Q: The target is the LacA subunit of galactose-6-phosphate isomerase from Spiroplasma, with this sequence: MEKLLIYTKKDIDLKYLDFIKQGVVNNKFAFIYQNEVDFFSDMESLAKKIQNKEIDRIIVLDEFGSLPFMILSKFKKIVVAQISDYHSAKMTIKHNNSNVLSLGYKILAKENLLNIINSYLNSKFEAGRHMVRINMLENLLEEE

The starting design is a 64-residue minibinder: SIEEELYEEGKEIAKRLGFYKEEEYDVDVDYDPKTRNAIIKVYAVDEYGNRRLVFALGFELEKN

Backbone model:
Amino acid sequence: MEKLLIYTKKDIDLKYLDFIKQGVVNNKFAFIYQNEVDFFSDMESLAKKIQNKEIDRIIVLDEFGSLPFMILSKFKKIVVAQISDYHSAKMTIKHNNSNVLSLGYKILAKENLLNIINSYLNSKFEAGRHMVRINMLENLLEEE
Amino acid sequence: SIEEELYEEGKEIAKRLGFYKEEEYDVDVDYDPKTRNAIIKVYAVDEYGNRRLVFALGFELEKN
């Protein structure tokens, strides 16, 4: 069973958060909920938990999603996605290679944020497909 | 180039997000060879040419 940590900034509306917690249901994951203590220190701690394989995936609920994205994308072994818009009936992320998802509760309605989370949880983490493309890019780097 | 490959990946992501016409979206990529950090950003473009970030992916390219 994979471990998934949901980290939440302290200014989130509690009714919003309760809605998300009640709607996140997936028997493939053990969910761990963590609230902000010291945001920048917490980001480093979260990255280490991924790197040490203590946690398999992390979802960060931030005001806008951009700050956790910028910080966490710089750590080794982390592939972070930021999703800022979900209103498309055609939005499907079937091949998801991200182990961190950063979402903005000030820019996403709670129903849309929940739909993004559940879509993310139901997609397989396909590090292999993106890693194959990344390896091809590495070969091109040697030519340049 | 690495930037060209990242850009093509960004266009693939844009299609999966539902953007079918090139005037409806924009893709920016960044690659820092010192850190091997890669960023792909997809924007929605409105009728006035203003863009709004809808998706970003950030990662470090693994060494061989």

What site does it occupy?

A: Its third strand pairs with the target's backbone at V80, Q82 and S84, while its first helix lies against target H130, R133 and L137. All structures and binding outcomes here are computed predictions, not measurements.

Q: Suppose the first round swaps in R16→E/A56→S. Is that an upgrade for binding?

A: Yes, a predicted upgrade, and it becomes the running best. In the helix, R16 only grazes the target, whereas E16 hydrogen-bonds to target H95 and forms a salt bridge with R129. In the third strand, S56 keeps alanine's contacts with target F69 and Q82. An acid plausibly suits the basic patch, though this round doesn't separate the replacements.

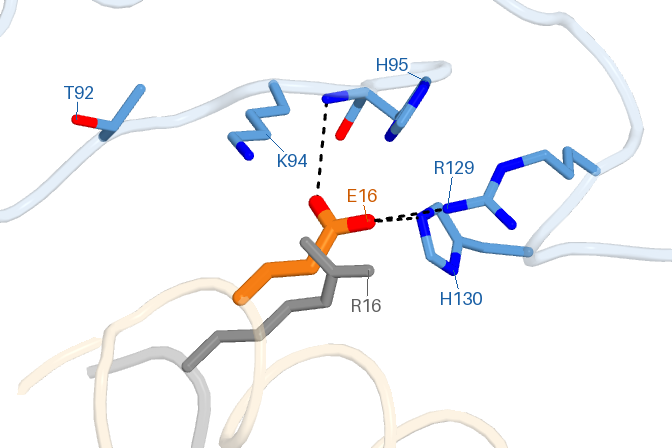
Binder R16→E near target H95 and R129, with the old side chain gray, the new one orange and target residues blue. Throughout, dashed lines are the polar contacts of just the one model drawn; the text counts only contacts that most of the models share.

Q: What is the impact of S56→A/K63→E on binding strength?

A: Predicted strength decreases, so neither is kept. Position 56 holds the same contacts, and tail residue 63 goes from brushing target E142 to brushing N139. Binder E62 loses its hydrogen bond to the backbone of target K77. Another acid may be unwelcome near target E138 and E142.

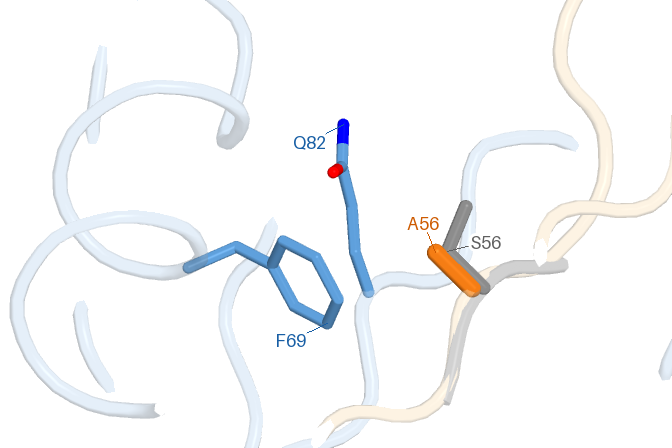
Binder S56→A beside target F69 and Q82.

Q: How does L17→A/E62→I change affinity?

A: It probably lowers it greatly, and the running best stands. Helix residue 17 trades a light touch on target M91 for one on S88, and I62 in the tail loses the bond to target K77. The binder shifts, giving up contacts with target S84 and D85. Either the smaller helix side chain or the nonpolar tail residue could be responsible.

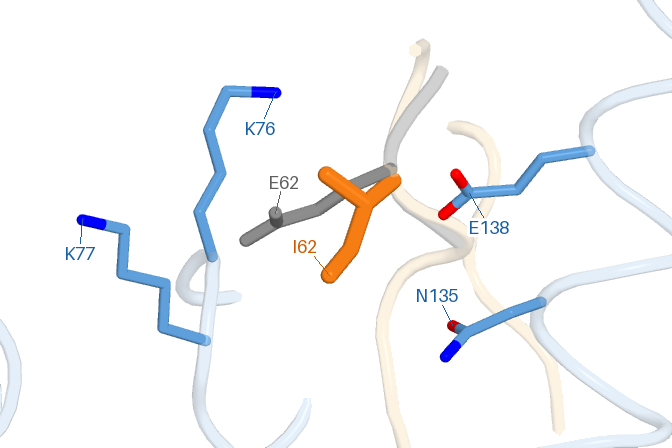
Binder E62→I with target K76, K77 and E138.

Q: Does K41→R/L53→D make the binder stickier?

A: Yes, stickier in the prediction, and both carry forward. In the second strand, K41 has no stable contact, while R41 just reaches target F69 and M70, and nearby binder I39 settles against M70. In the third strand, D53 loses leucine's backbone hydrogen bond to target S84. These small changes don't clearly explain the gain.

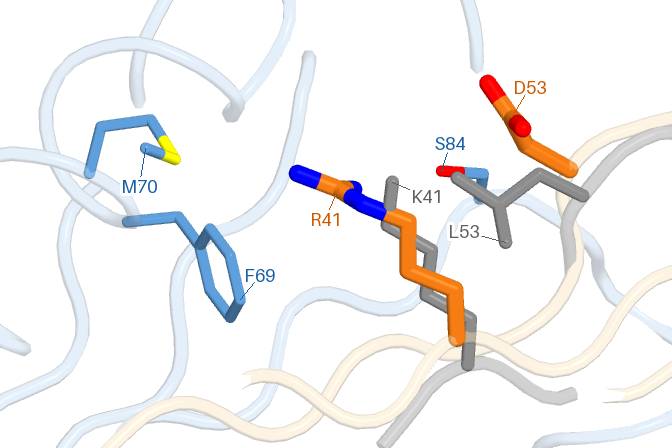
Binder K41→R/L53→D with target F69, M70 and S84.

Q: Would swapping in F55→N/E62→Y be an upgrade?

A: No, a large predicted downgrade, and both are dropped. Third-strand F55 rests on target A81 and I83, a nonpolar surface that asparagine hardly reaches. Y62 leans on target K77, replacing the backbone hydrogen bond E62 now makes to target E138. Lost hydrophobic packing is a likely cause, but the tail may contribute.

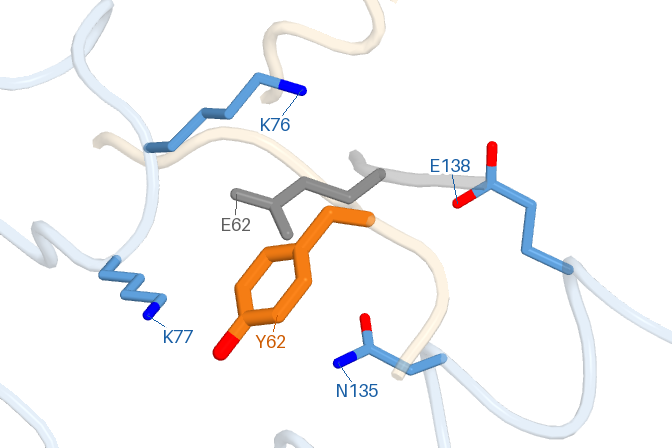
Binder E62→Y with target K76, K77 and E138.

Q: What does L6→R/L17→K do to binding strength?

A: Computed strength falls sharply, so the leucines stay. L6 covers target L137, whereas R6 meets L141. K17, like the leucine before it, makes only glancing contacts around target M91, and the binder repositions. Two positive charges probably fit poorly on a helix facing nonpolar and basic residues.

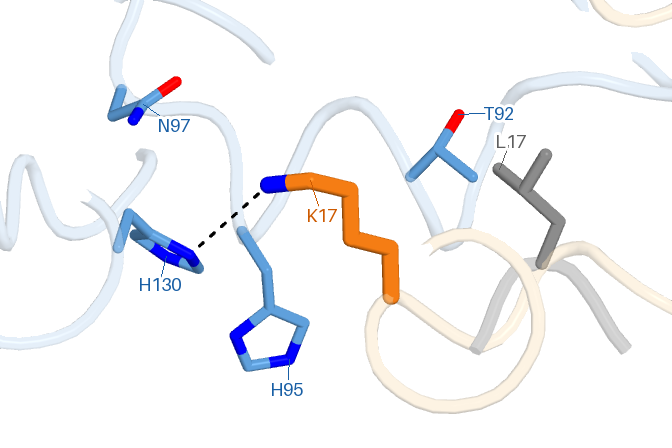
Binder L17→K near target T92, H95 and H130, with the old binder overlaid on the new pose.

Q: How does E16→I/E62→K affect affinity?

A: It is expected to lower it greatly, and neither is kept. I16 lies against target M91, H95 and H130 but cannot make glutamate's salt bridge to R129 or its hydrogen bond to H130. K62 loses the backbone bond to target E138. Added nonpolar contact apparently fails to repay these polar losses.

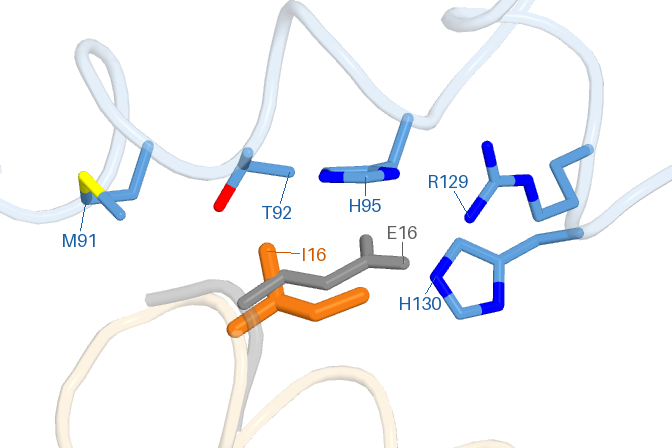
Binder E16→I among target M91, H95, R129 and H130.

Q: Is the binder stickier with E16→D/E60→R?

A: Yes, it is modelled as stickier and becomes the running best. The shorter D16 gives up the bridge to target R129, keeps a hydrogen bond to H130 and touches K94. Third-strand R60 rests against target K76, putting like charges where a salt bridge was. Binder I2 gains contact with target L137, but the contacts don't readily explain an improvement that costs two salt bridges.

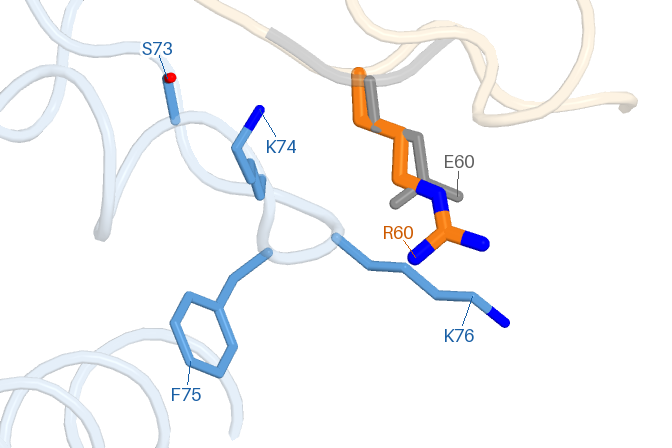
Binder E60→R near target K74, F75 and K76.

Q: Suppose L6→I/E62→Q goes in. Is that an upgrade?

A: No, a predicted downgrade, so it is set aside. I6 still meets target L137, although binder I2 no longer does. Q62 stays against target K76 but loses the backbone bond to E138. Even conservative replacements seem able to loosen the ends of the binder.

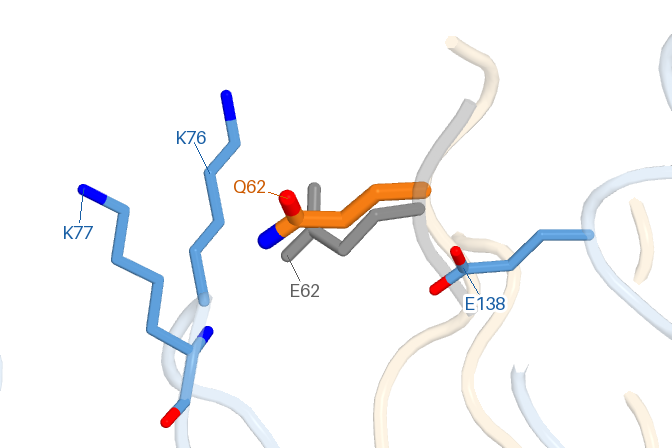
Binder E62→Q with target K76, K77 and E138.

Q: What impact does R41→K/R60→K have on binding strength?

A: Predicted strength is essentially unaffected, and the arginines stay. K41 loses faint contacts with target F69, M70 and Q82, while K60 still lies against target K76. Neither position appears to need arginine specifically.

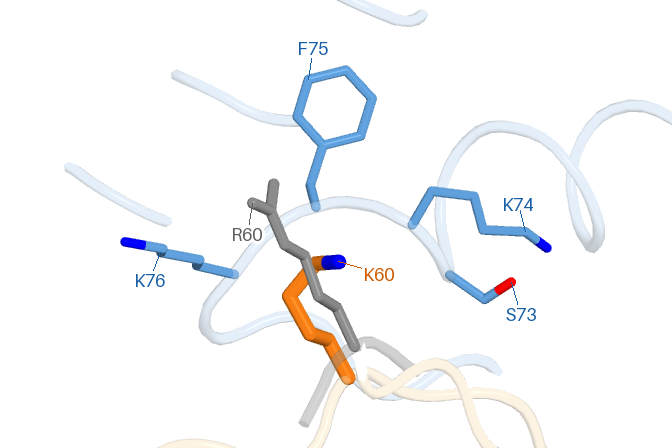
Binder R60→K near target K74, F75 and K76.

Q: How does D53→L/R60→K change affinity?

A: It probably leaves it unchanged, and the running best stands. Leucine skims target S84 and D85 just as aspartate does, and K60 again meets target K76. Such light contact may be why position 53 accepts very different side chains.

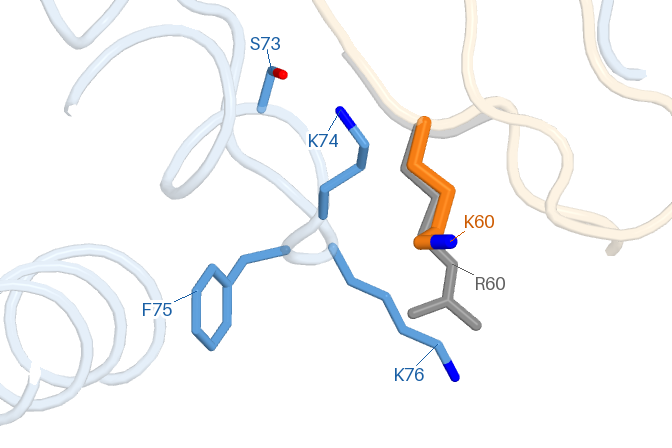
Binder R60→K beside target residues S73 through K76.

Q: Does R52→N/L61→N make it stickier?

A: No, less sticky by prediction, and both are discarded. In the third strand, N52 loses arginine's salt bridge to target D85. In the tail, L61 spans target L137, E138 and L141, while N61 retains only E138, and binder E62 and N64 lose their backbone hydrogen bonds. Both the charge pair and the hydrophobic anchor could matter.

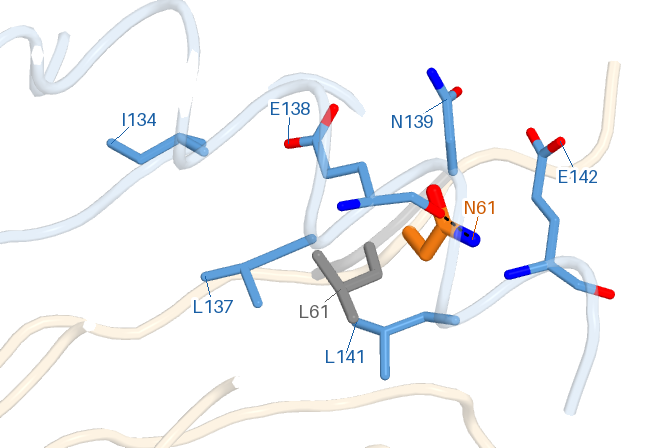
Binder L61→N with target L137, E138 and L141.

Q: Would F55→L/F59→D be an upgrade?

A: No, a computed downgrade, so both third-strand phenylalanines remain. L55 reaches target I83 but no longer A81, and D59 puts a charge against target V79 and M131. The binder moves, losing contacts with target R133 and L137. Aromatic rings likely cover this nonpolar stretch better.

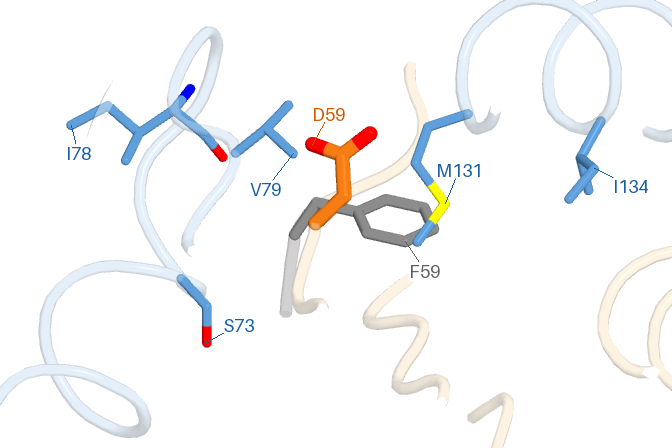
Binder F59→D near target V79, M131 and I134.

Q: How does binding strength respond to L57→M/G58→H?

A: It decreases steeply in the prediction, and neither is kept. In the third strand, M57 retains target V79 and A81 but loses H95. H58 preserves glycine's backbone pairing with target V80 and adds a side chain against F69 and S73. Meanwhile binder N37 and I39 lose contact with target K74, F69 and M70, suggesting that histidine crowds out the second strand.

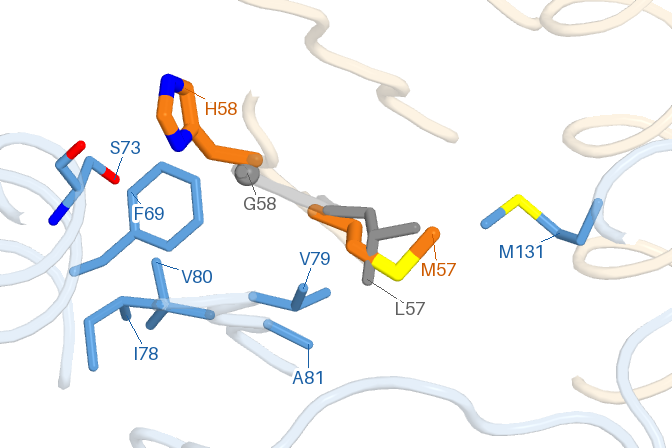
Binder L57→M/G58→H with target F69, S73, V79, V80 and A81.

Q: What does D16→E/S56→A do to affinity?

A: It is expected to stay about the same, so the running best holds. E16 exchanges target K94 and H130 for H95 and R129, and A56 keeps serine's contacts with target F69 and Q82. Either acid and either small residue seem workable, which hints that K63→E is the costly replacement in round two.

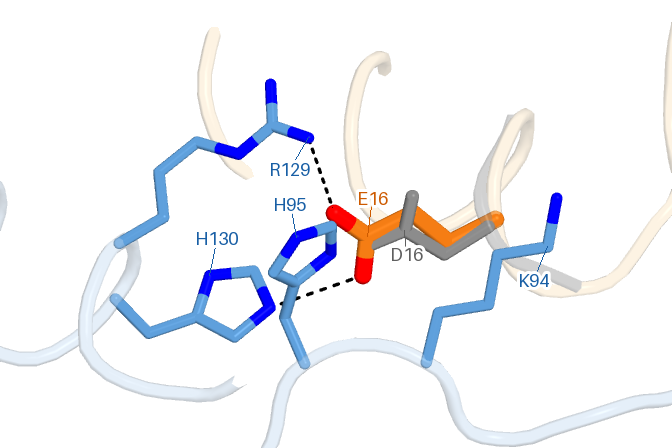
Binder D16→E among target K94, H95, R129 and H130.

Q: Does F19→Y/F59→P make the binder stickier?

A: No, it is predicted to be far less sticky, and both are dropped. Loop residue 19, previously without a stable contact, reaches target Y86 and H87 as tyrosine. Residue 59 leaves target V79 for S73, the binder shifts, and its E9 loses a hydrogen bond to target H130. Proline lacks a backbone NH and may distort the pairing strand.

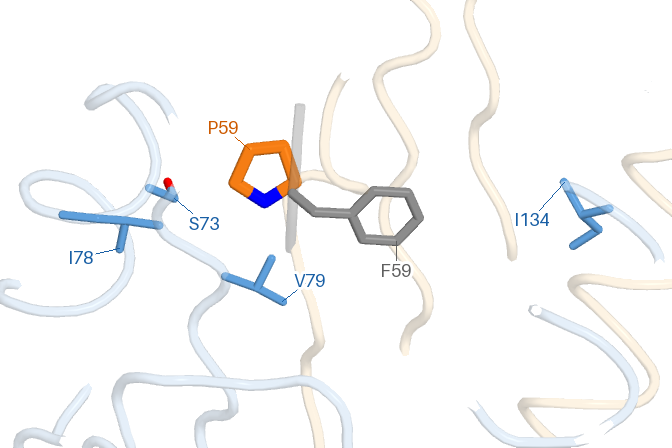
Binder F59→P near target S73, V79 and I134.

Q: Which design comes out best overall?

A: The one from round eight, carrying R16→D/K41→R/L53→D/A56→S/E60→R relative to the start. It is predicted to bind far better than the starting design, with a confidently modelled interface. Its sequence is: SIEEELYEEGKEIAKDLGFYKEEEYDVDVDYDPKTRNAIIRVYAVDEYGNRRDVFSLGFRLEKN

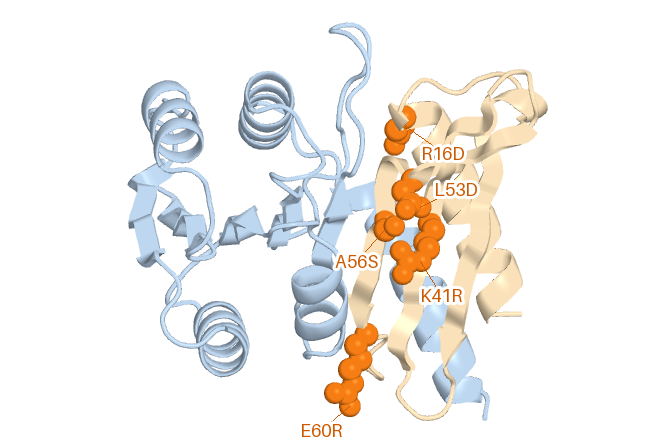
The final complex, with the target pale blue, the binder pale orange and side chains that differ from the start as orange spheres.

Q: What does this target want from a binder?

A: The predictions favor a strand whose residues 54, 56 and 58 pair with the backbone of target S84, Q82 and V80, with a small side chain at 56 and glycine at 58. Hydrophobic binder residues F55, L57 and F59 cover target V79, A81 and I83, while binder I39 covers target F69 and M70. Binder I2, L6 and L61 gather around target L137, and binder L17 meets target M91.

Around that core, they favor an acid at binder position 16 near target H130, and keep the salt bridges from binder E5 and E9 to target R133 and from binder R52 to target D85. Glutamate is favored at 62, although every alternative comes paired with another replacement. Positions 41 and 60 accept lysine or arginine, and 53 accepts leucine or aspartate.

With the same caution about paired replacements, the predictions argue against polar or charged side chains at the hydrophobic positions, an extra acid at 63, bulk at 58 and proline in the pairing strand.